The target is an RNase III domain-containing protein from Bacillota.

Target sequence: MDNEKIRLKMTELQEKIGYQFSDINWLSAAMKSEKIEVRNVGKNHKEYTNEGLATVGDAVLKAVISDFLYKGGVTRKGEITTRKSELENNKSFRKIMTDKKLIEYAYNNEYFQSDNPPKHKQVVNKKHDPYIEAIVGAVYYDAGFDKTKKWIIEWLLPLLEKYRLNN

Starting binder sequence: SLFDDMTPGNRALFNRSFGRFLERFMASMEALGPVSAEEQHRRMEESLGRFLDRFAAKLARRRARGDDSPNDDD

All structures and outcomes here are computed, so each judgement of binding describes a predicted interface that no experiment has tested.

In the first round, M26L leaves the design a comparable predicted binder. The methionine, in the binder's first helix, lies against target G52 and T55, whereas the shorter, branched leucine reaches only T55. The contact with G52 appears to matter little, and the starting design remains the parent sequence.

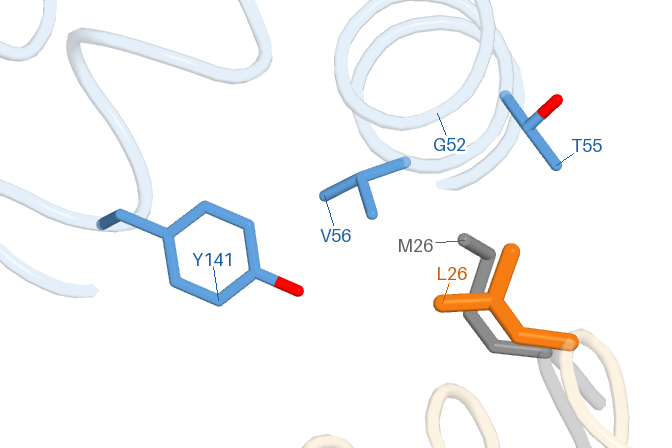
M26L is shown with target G52, T55, V56 and Y141, with the old side chain in gray, the new one in orange and target residues in blue. Only one of the repeated predictions is pictured each time, with dashes for its possible hydrogen bonds; the text goes by what most predictions agree on, which may be fewer bonds.

Round two combines D4E+F21L+Q40L and yields a far poorer predicted binder. In the parent sequence, D4 of the N-terminal loop forms salt bridges with target K71 and K149, F21 of the first helix grazes target A59, and Q40 of the second helix hydrogen-bonds to target T55. Leucine cannot make that hydrogen bond, but the variant has no reliable placement on the target, and no single substitution can be blamed.

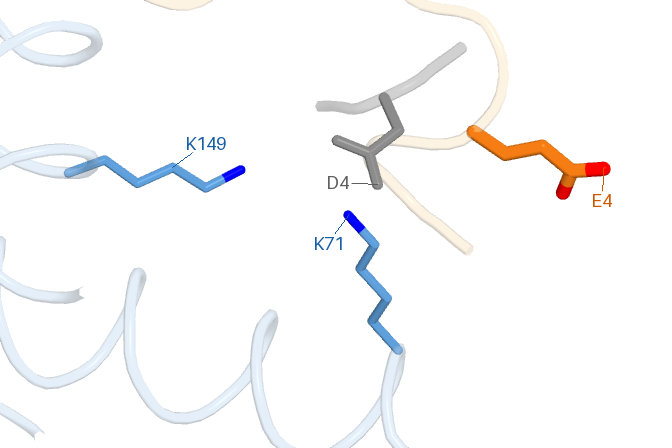
D4E is shown with target K71 and K149, with the variant overlaid on the earlier pose.

N15D+G33A+L48R, in round three, also makes a much poorer predicted binder. Before the change, binder N15 skims target Y140, F145 and D146, loop residue G33 has no lasting contact, and L48 of the second helix rests on target K62 and A63. Arginine at 48 would bring a positive charge toward that lysine, a plausible cost, although the variant's position is uncertain and the other substitutions may contribute.

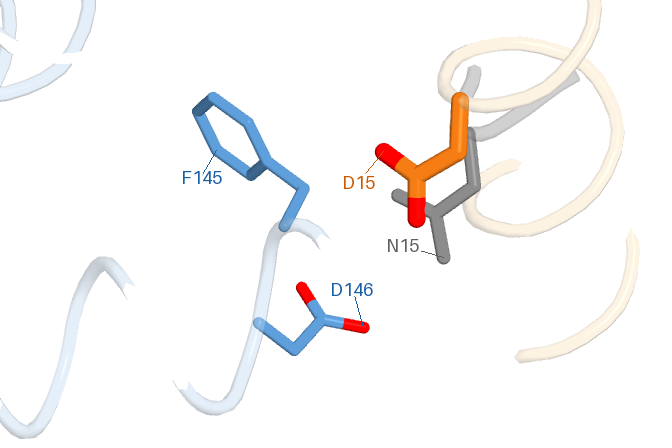
N15D is shown with target F145 and D146, with the variant overlaid on the earlier pose.

Round four introduces L2H, and the result is a poorer predicted binder. Binder L2 hydrogen-bonds to target D67 through its backbone, which histidine could in principle do as well. The variant nevertheless cannot be placed with confidence, and the contacts do not explain why.

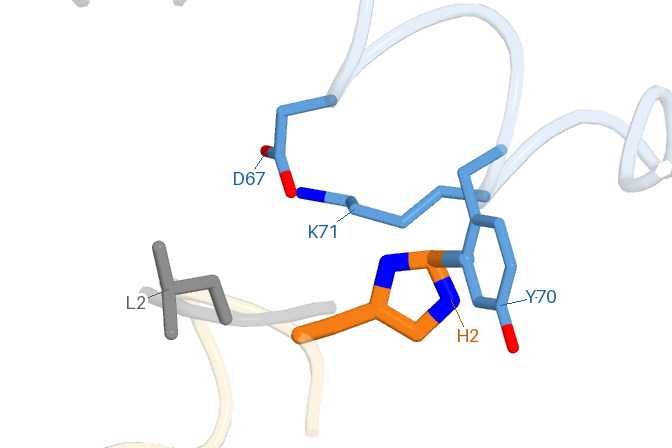
L2H is shown with target D67, Y70 and K71.

With L22G in round five, the design is a far poorer predicted binder. L22 projects from the binder's first helix onto target V56 and Y140, and without it no dependable binding mode emerges. Glycine removes the nonpolar side chain and tends to destabilize helices, so both packing and fold may suffer.

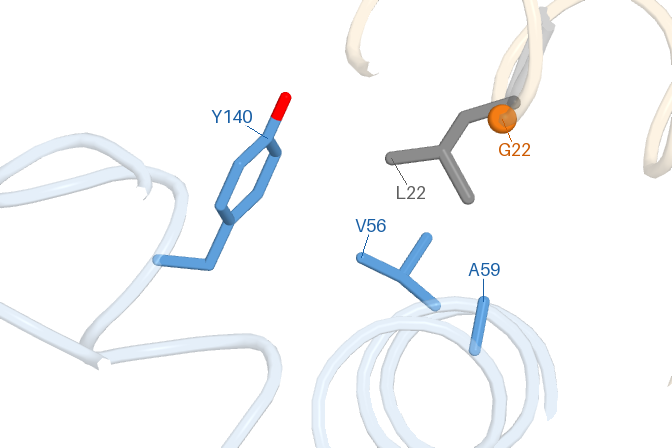
L22G is shown with target V56, A59 and Y140, with the variant overlaid on the earlier pose.

Round six applies M44H+E45Q+L48E and produces a much poorer predicted binder. In the binder's second helix, M44 and L48 originally cover target A59, K62 and A63 between them, while E45 pairs with target K84. The variant, whose placement is unresolved, makes two hydrophobic side chains polar and neutralizes the charge at 45. Any of these changes could be responsible, and the parent sequence is still the starting design.

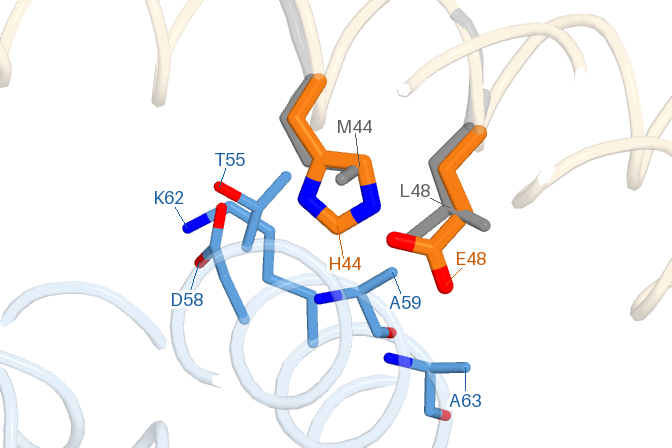
M44H and L48E are shown with target T55, D58, A59, K62 and A63, with the variant overlaid on the earlier pose.

E45D, in round seven, gives a far better predicted binder. The binder's glutamate forms a salt bridge with target K84, whereas aspartate, one methylene shorter, lies against target K62 and pairs with its charge. It also sits near the negative charge of target E88, evidently at a tolerable cost. Since the charge is unchanged, the gain probably reflects how the shorter side chain fits this site. E45D enters the parent sequence.

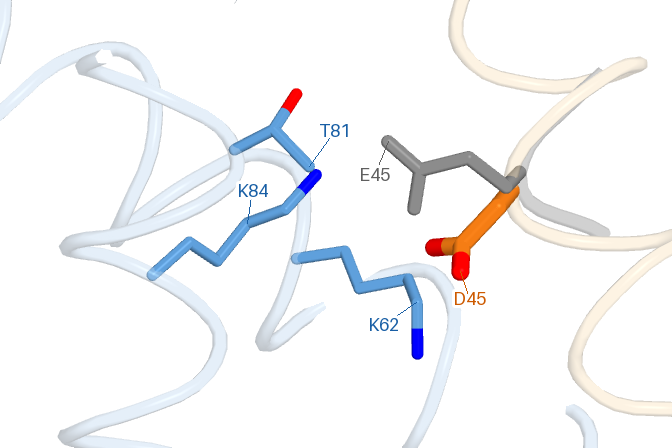
E45D is shown with target K62, T81 and K84.

Round eight adds H41S, and the design is again a better predicted binder. One helical turn from D45, the binder's histidine hydrogen-bonds to target D58, while the serine that replaces it bonds to target K62. A small hydroxyl group may suit this space better than an imidazole ring, and it gives the lysine another polar partner. H41S is carried forward alongside E45D.

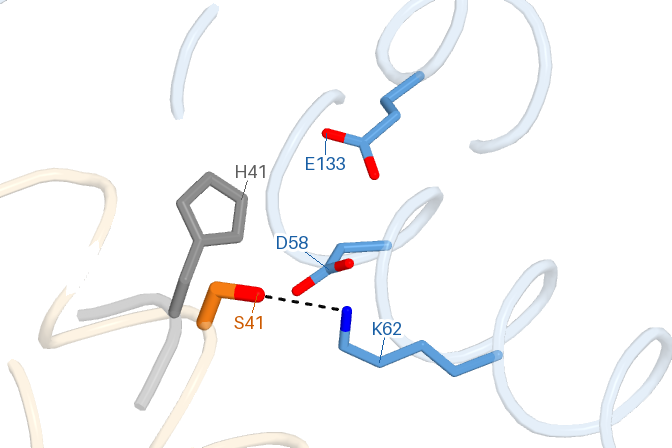
H41S is shown with target D58, K62 and E133.

In round nine, S28A yields a poorer predicted binder. Neither serine nor alanine at this position in the binder's first helix touches the target consistently, so the contacts offer no explanation. The parent sequence keeps its serine.

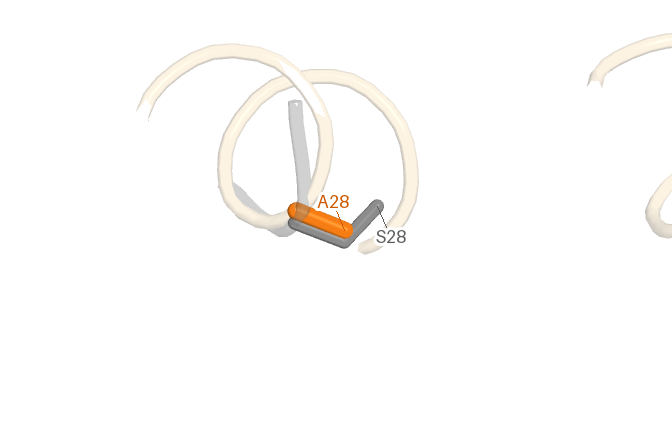
S28A is shown, with no target residue near enough to draw.

Round ten repeats M26L on the updated parent sequence and gives an essentially equivalent predicted binder. As before, leucine keeps the contact with target T55 and gives up that with target G52. The changes in the binder's second helix do not seem to alter this tolerance, and methionine stays.

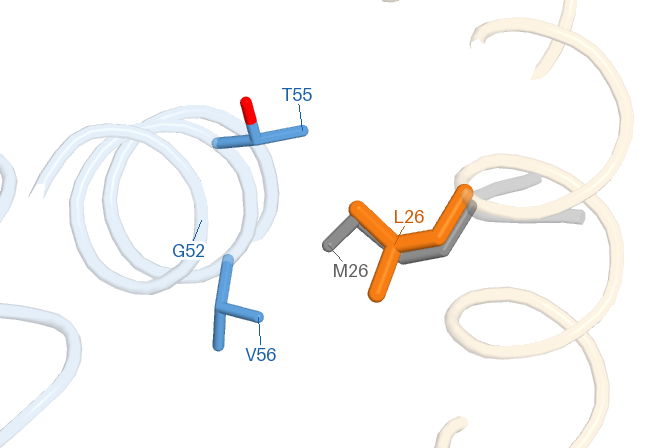
M26L is shown with target G52, T55 and V56.

S1G+A27E+Q40M, in round eleven, makes a far poorer predicted binder. In the parent sequence, S1 hydrogen-bonds to target D67 and leans on target K71, Q40 bonds to target T55, and A27 has no regular partner. The variant lacks the polar side chains at 1 and 40 and finds no well-defined position. Binder Q40 also becomes nonpolar in round two, which suggests that its hydrogen bond matters, though neither round isolates it.

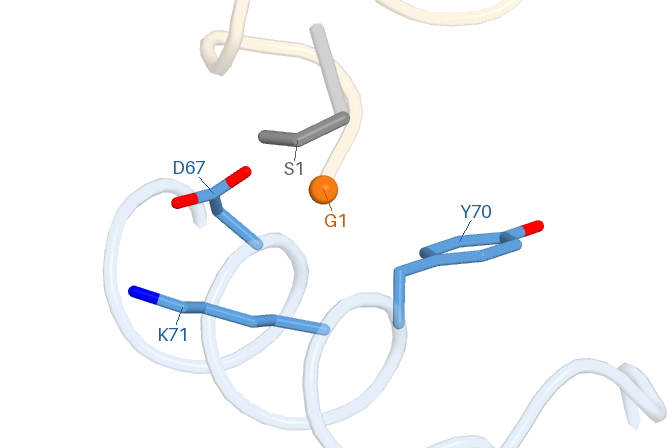
S1G is shown with target D67, Y70 and K71.

Round twelve tests F14H, which is a much poorer predicted binder. Both rings reach from the binder's first helix to target F145, but with histidine the second helix loses contacts, as binder L48 leaves target A59 and binder L52 leaves target A63. The larger, more hydrophobic phenylalanine may therefore help seat the whole binder. It is retained.

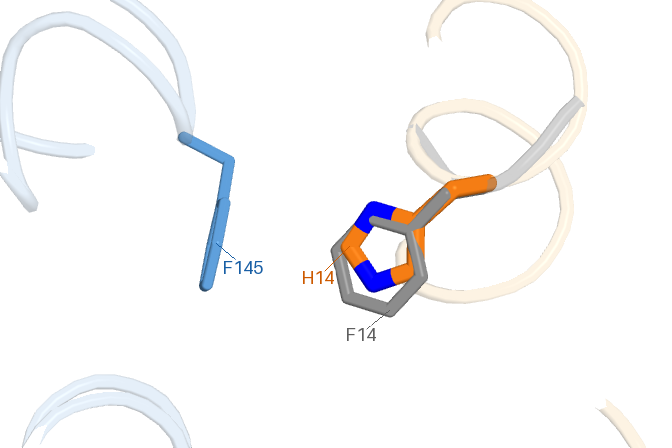
F14H is shown with target F145.

In round thirteen, R11K+N15E+R50E produces a better predicted binder. Lysine at binder position 11 preserves the packing and salt bridge that arginine makes with target D146. Where binder N15 only brushes target F145 and D146, the longer glutamate lies against F145 and hydrogen-bonds to its backbone. Position 50, in the second helix, makes no persistent contact in either form. N15E is the most visible change at the interface, but its share of the gain cannot be separated, and all three substitutions join the parent sequence.

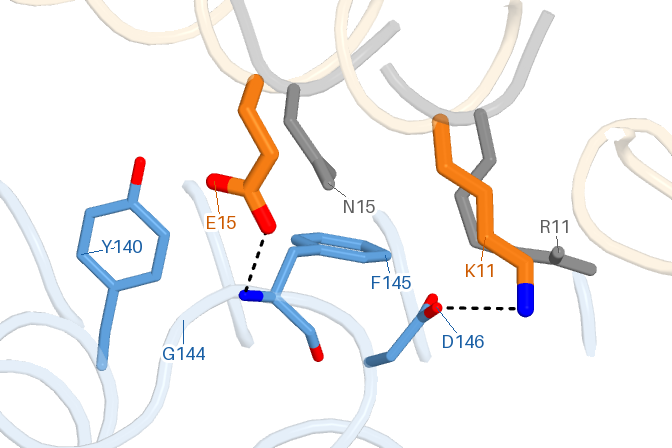
N15E and R11K are shown with target Y140, G144, F145 and D146.

A60R, in round fourteen, gives neither a better nor a poorer predicted binder. This site in the binder's second helix does not engage the target as alanine or as arginine, consistent with the lack of effect. The substitution is not kept.

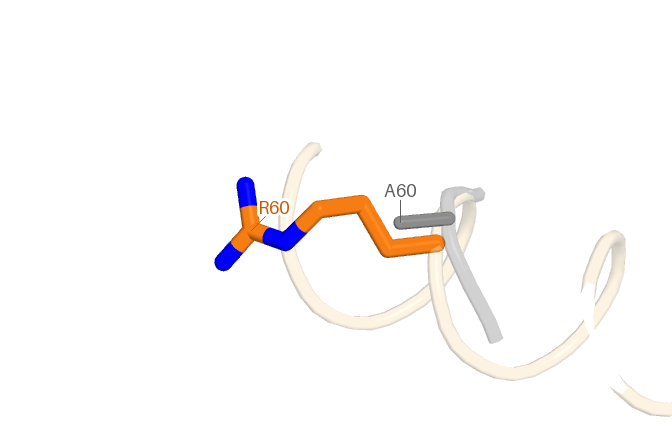
A60R is shown, with no target residue within drawing range.

Round fifteen combines G9A+K11M+A60R and returns a comparable predicted binder. Binder positions 9 and 60 stay out of steady contact, while methionine at 11 forfeits the salt bridge and only skims target D146. Elsewhere, binder F3 parts from target A63, binder P34 parts from target V41, and binder D4 loses its salt bridge with target K149. These interactions appear dispensable in this combination, but the parent sequence is unchanged.

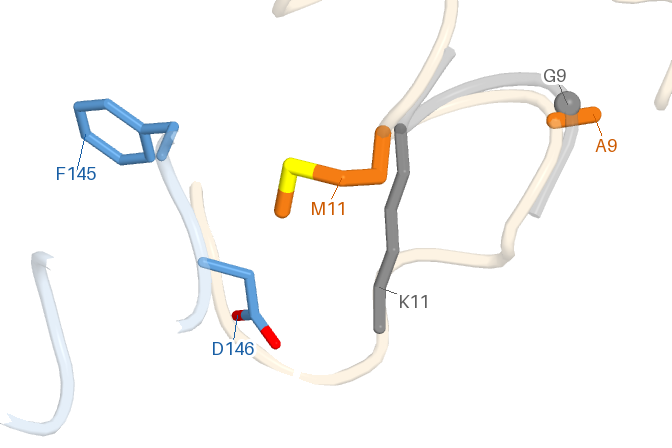
K11M and G9A are shown with target F145 and D146.

With L32A in round sixteen, the design is about as good a predicted binder as the parent sequence. Neither residue, late in the binder's first helix, holds a contact with the target. Nearby binder P34 again loses target V41 without evident cost, and the substitution is not adopted.

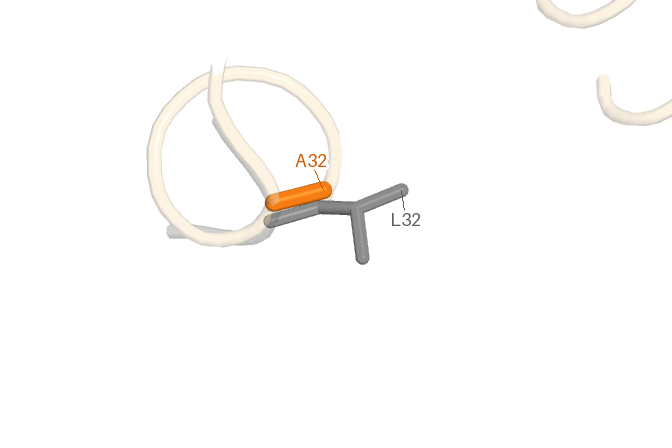
L32A is shown, with no target residue close enough to appear.

Round seventeen applies G9A+K11M+S28A, and the outcome is an equivalent predicted binder. Methionine at 11 rests against target D146 without the lysine's charge pairing, and binder positions 9 and 28 remain off the interface. Binder F3 loses target A63, while binder D4 loses both its salt bridge with target K149 and its proximity to the like-charged target D67, changes that may offset one another. The contacts do not show why S28A is tolerated here but not in round nine. None of these substitutions is carried forward.

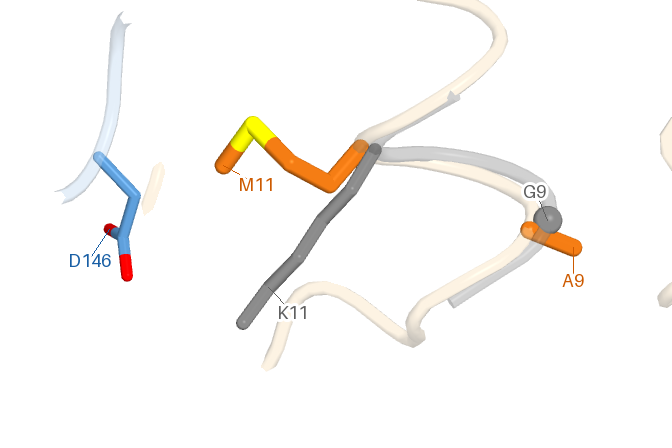
K11M and G9A are shown with target D146.

The best design overall carries R11K+N15E+H41S+E45D+R50E. It is a far better predicted binder than the starting design, and its interface is modelled with confidence.

Final binder sequence: SLFDDMTPGNKALFERSFGRFLERFMASMEALGPVSAEEQSRRMDESLGEFLDRFAAKLARRRARGDDSPNDDD

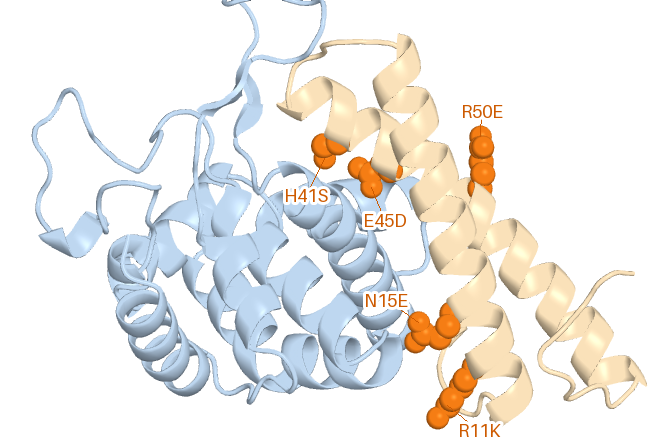
The final complex is shown with the target in pale blue, the binder in pale orange and the side chains that differ from the start as orange spheres.

The predictions favor a binder whose two helices present a hydrophobic face to this target. From the first helix, F14 meets target F145, F18 covers target A59, V60 and Y140, and L22 meets target V56. From the second, M44, L48 and L52 cover target A59, K62 and A63. Single substitutions support a hydrophobic aromatic ring at 14 and a substantial nonpolar side chain at 22, whereas position 26 accepts methionine or leucine.

Beside that face, the predictions favor short polar side chains near target K62 and K84, namely serine at binder position 41 and aspartate at 45. In the final model, the serine hydrogen-bonds to K62, and the aspartate still lies against K62 but forms its salt bridge with K84. Glutamate at 15, reaching the backbone of target F145, is favored as part of a group, while the salt bridge from position 11 to target D146 seems optional. The binder's N-terminal loop completes the interface around target D67, K71 and K149.

The clearest changes to avoid are histidine at binder position 14 and glycine at 22, followed by histidine at 2 and, less consistently, alanine at 28. On the weaker evidence of combined substitutions, the predictions also disfavor a charged residue at 48 and a nonpolar one at 40, where glutamine hydrogen-bonds to target T55.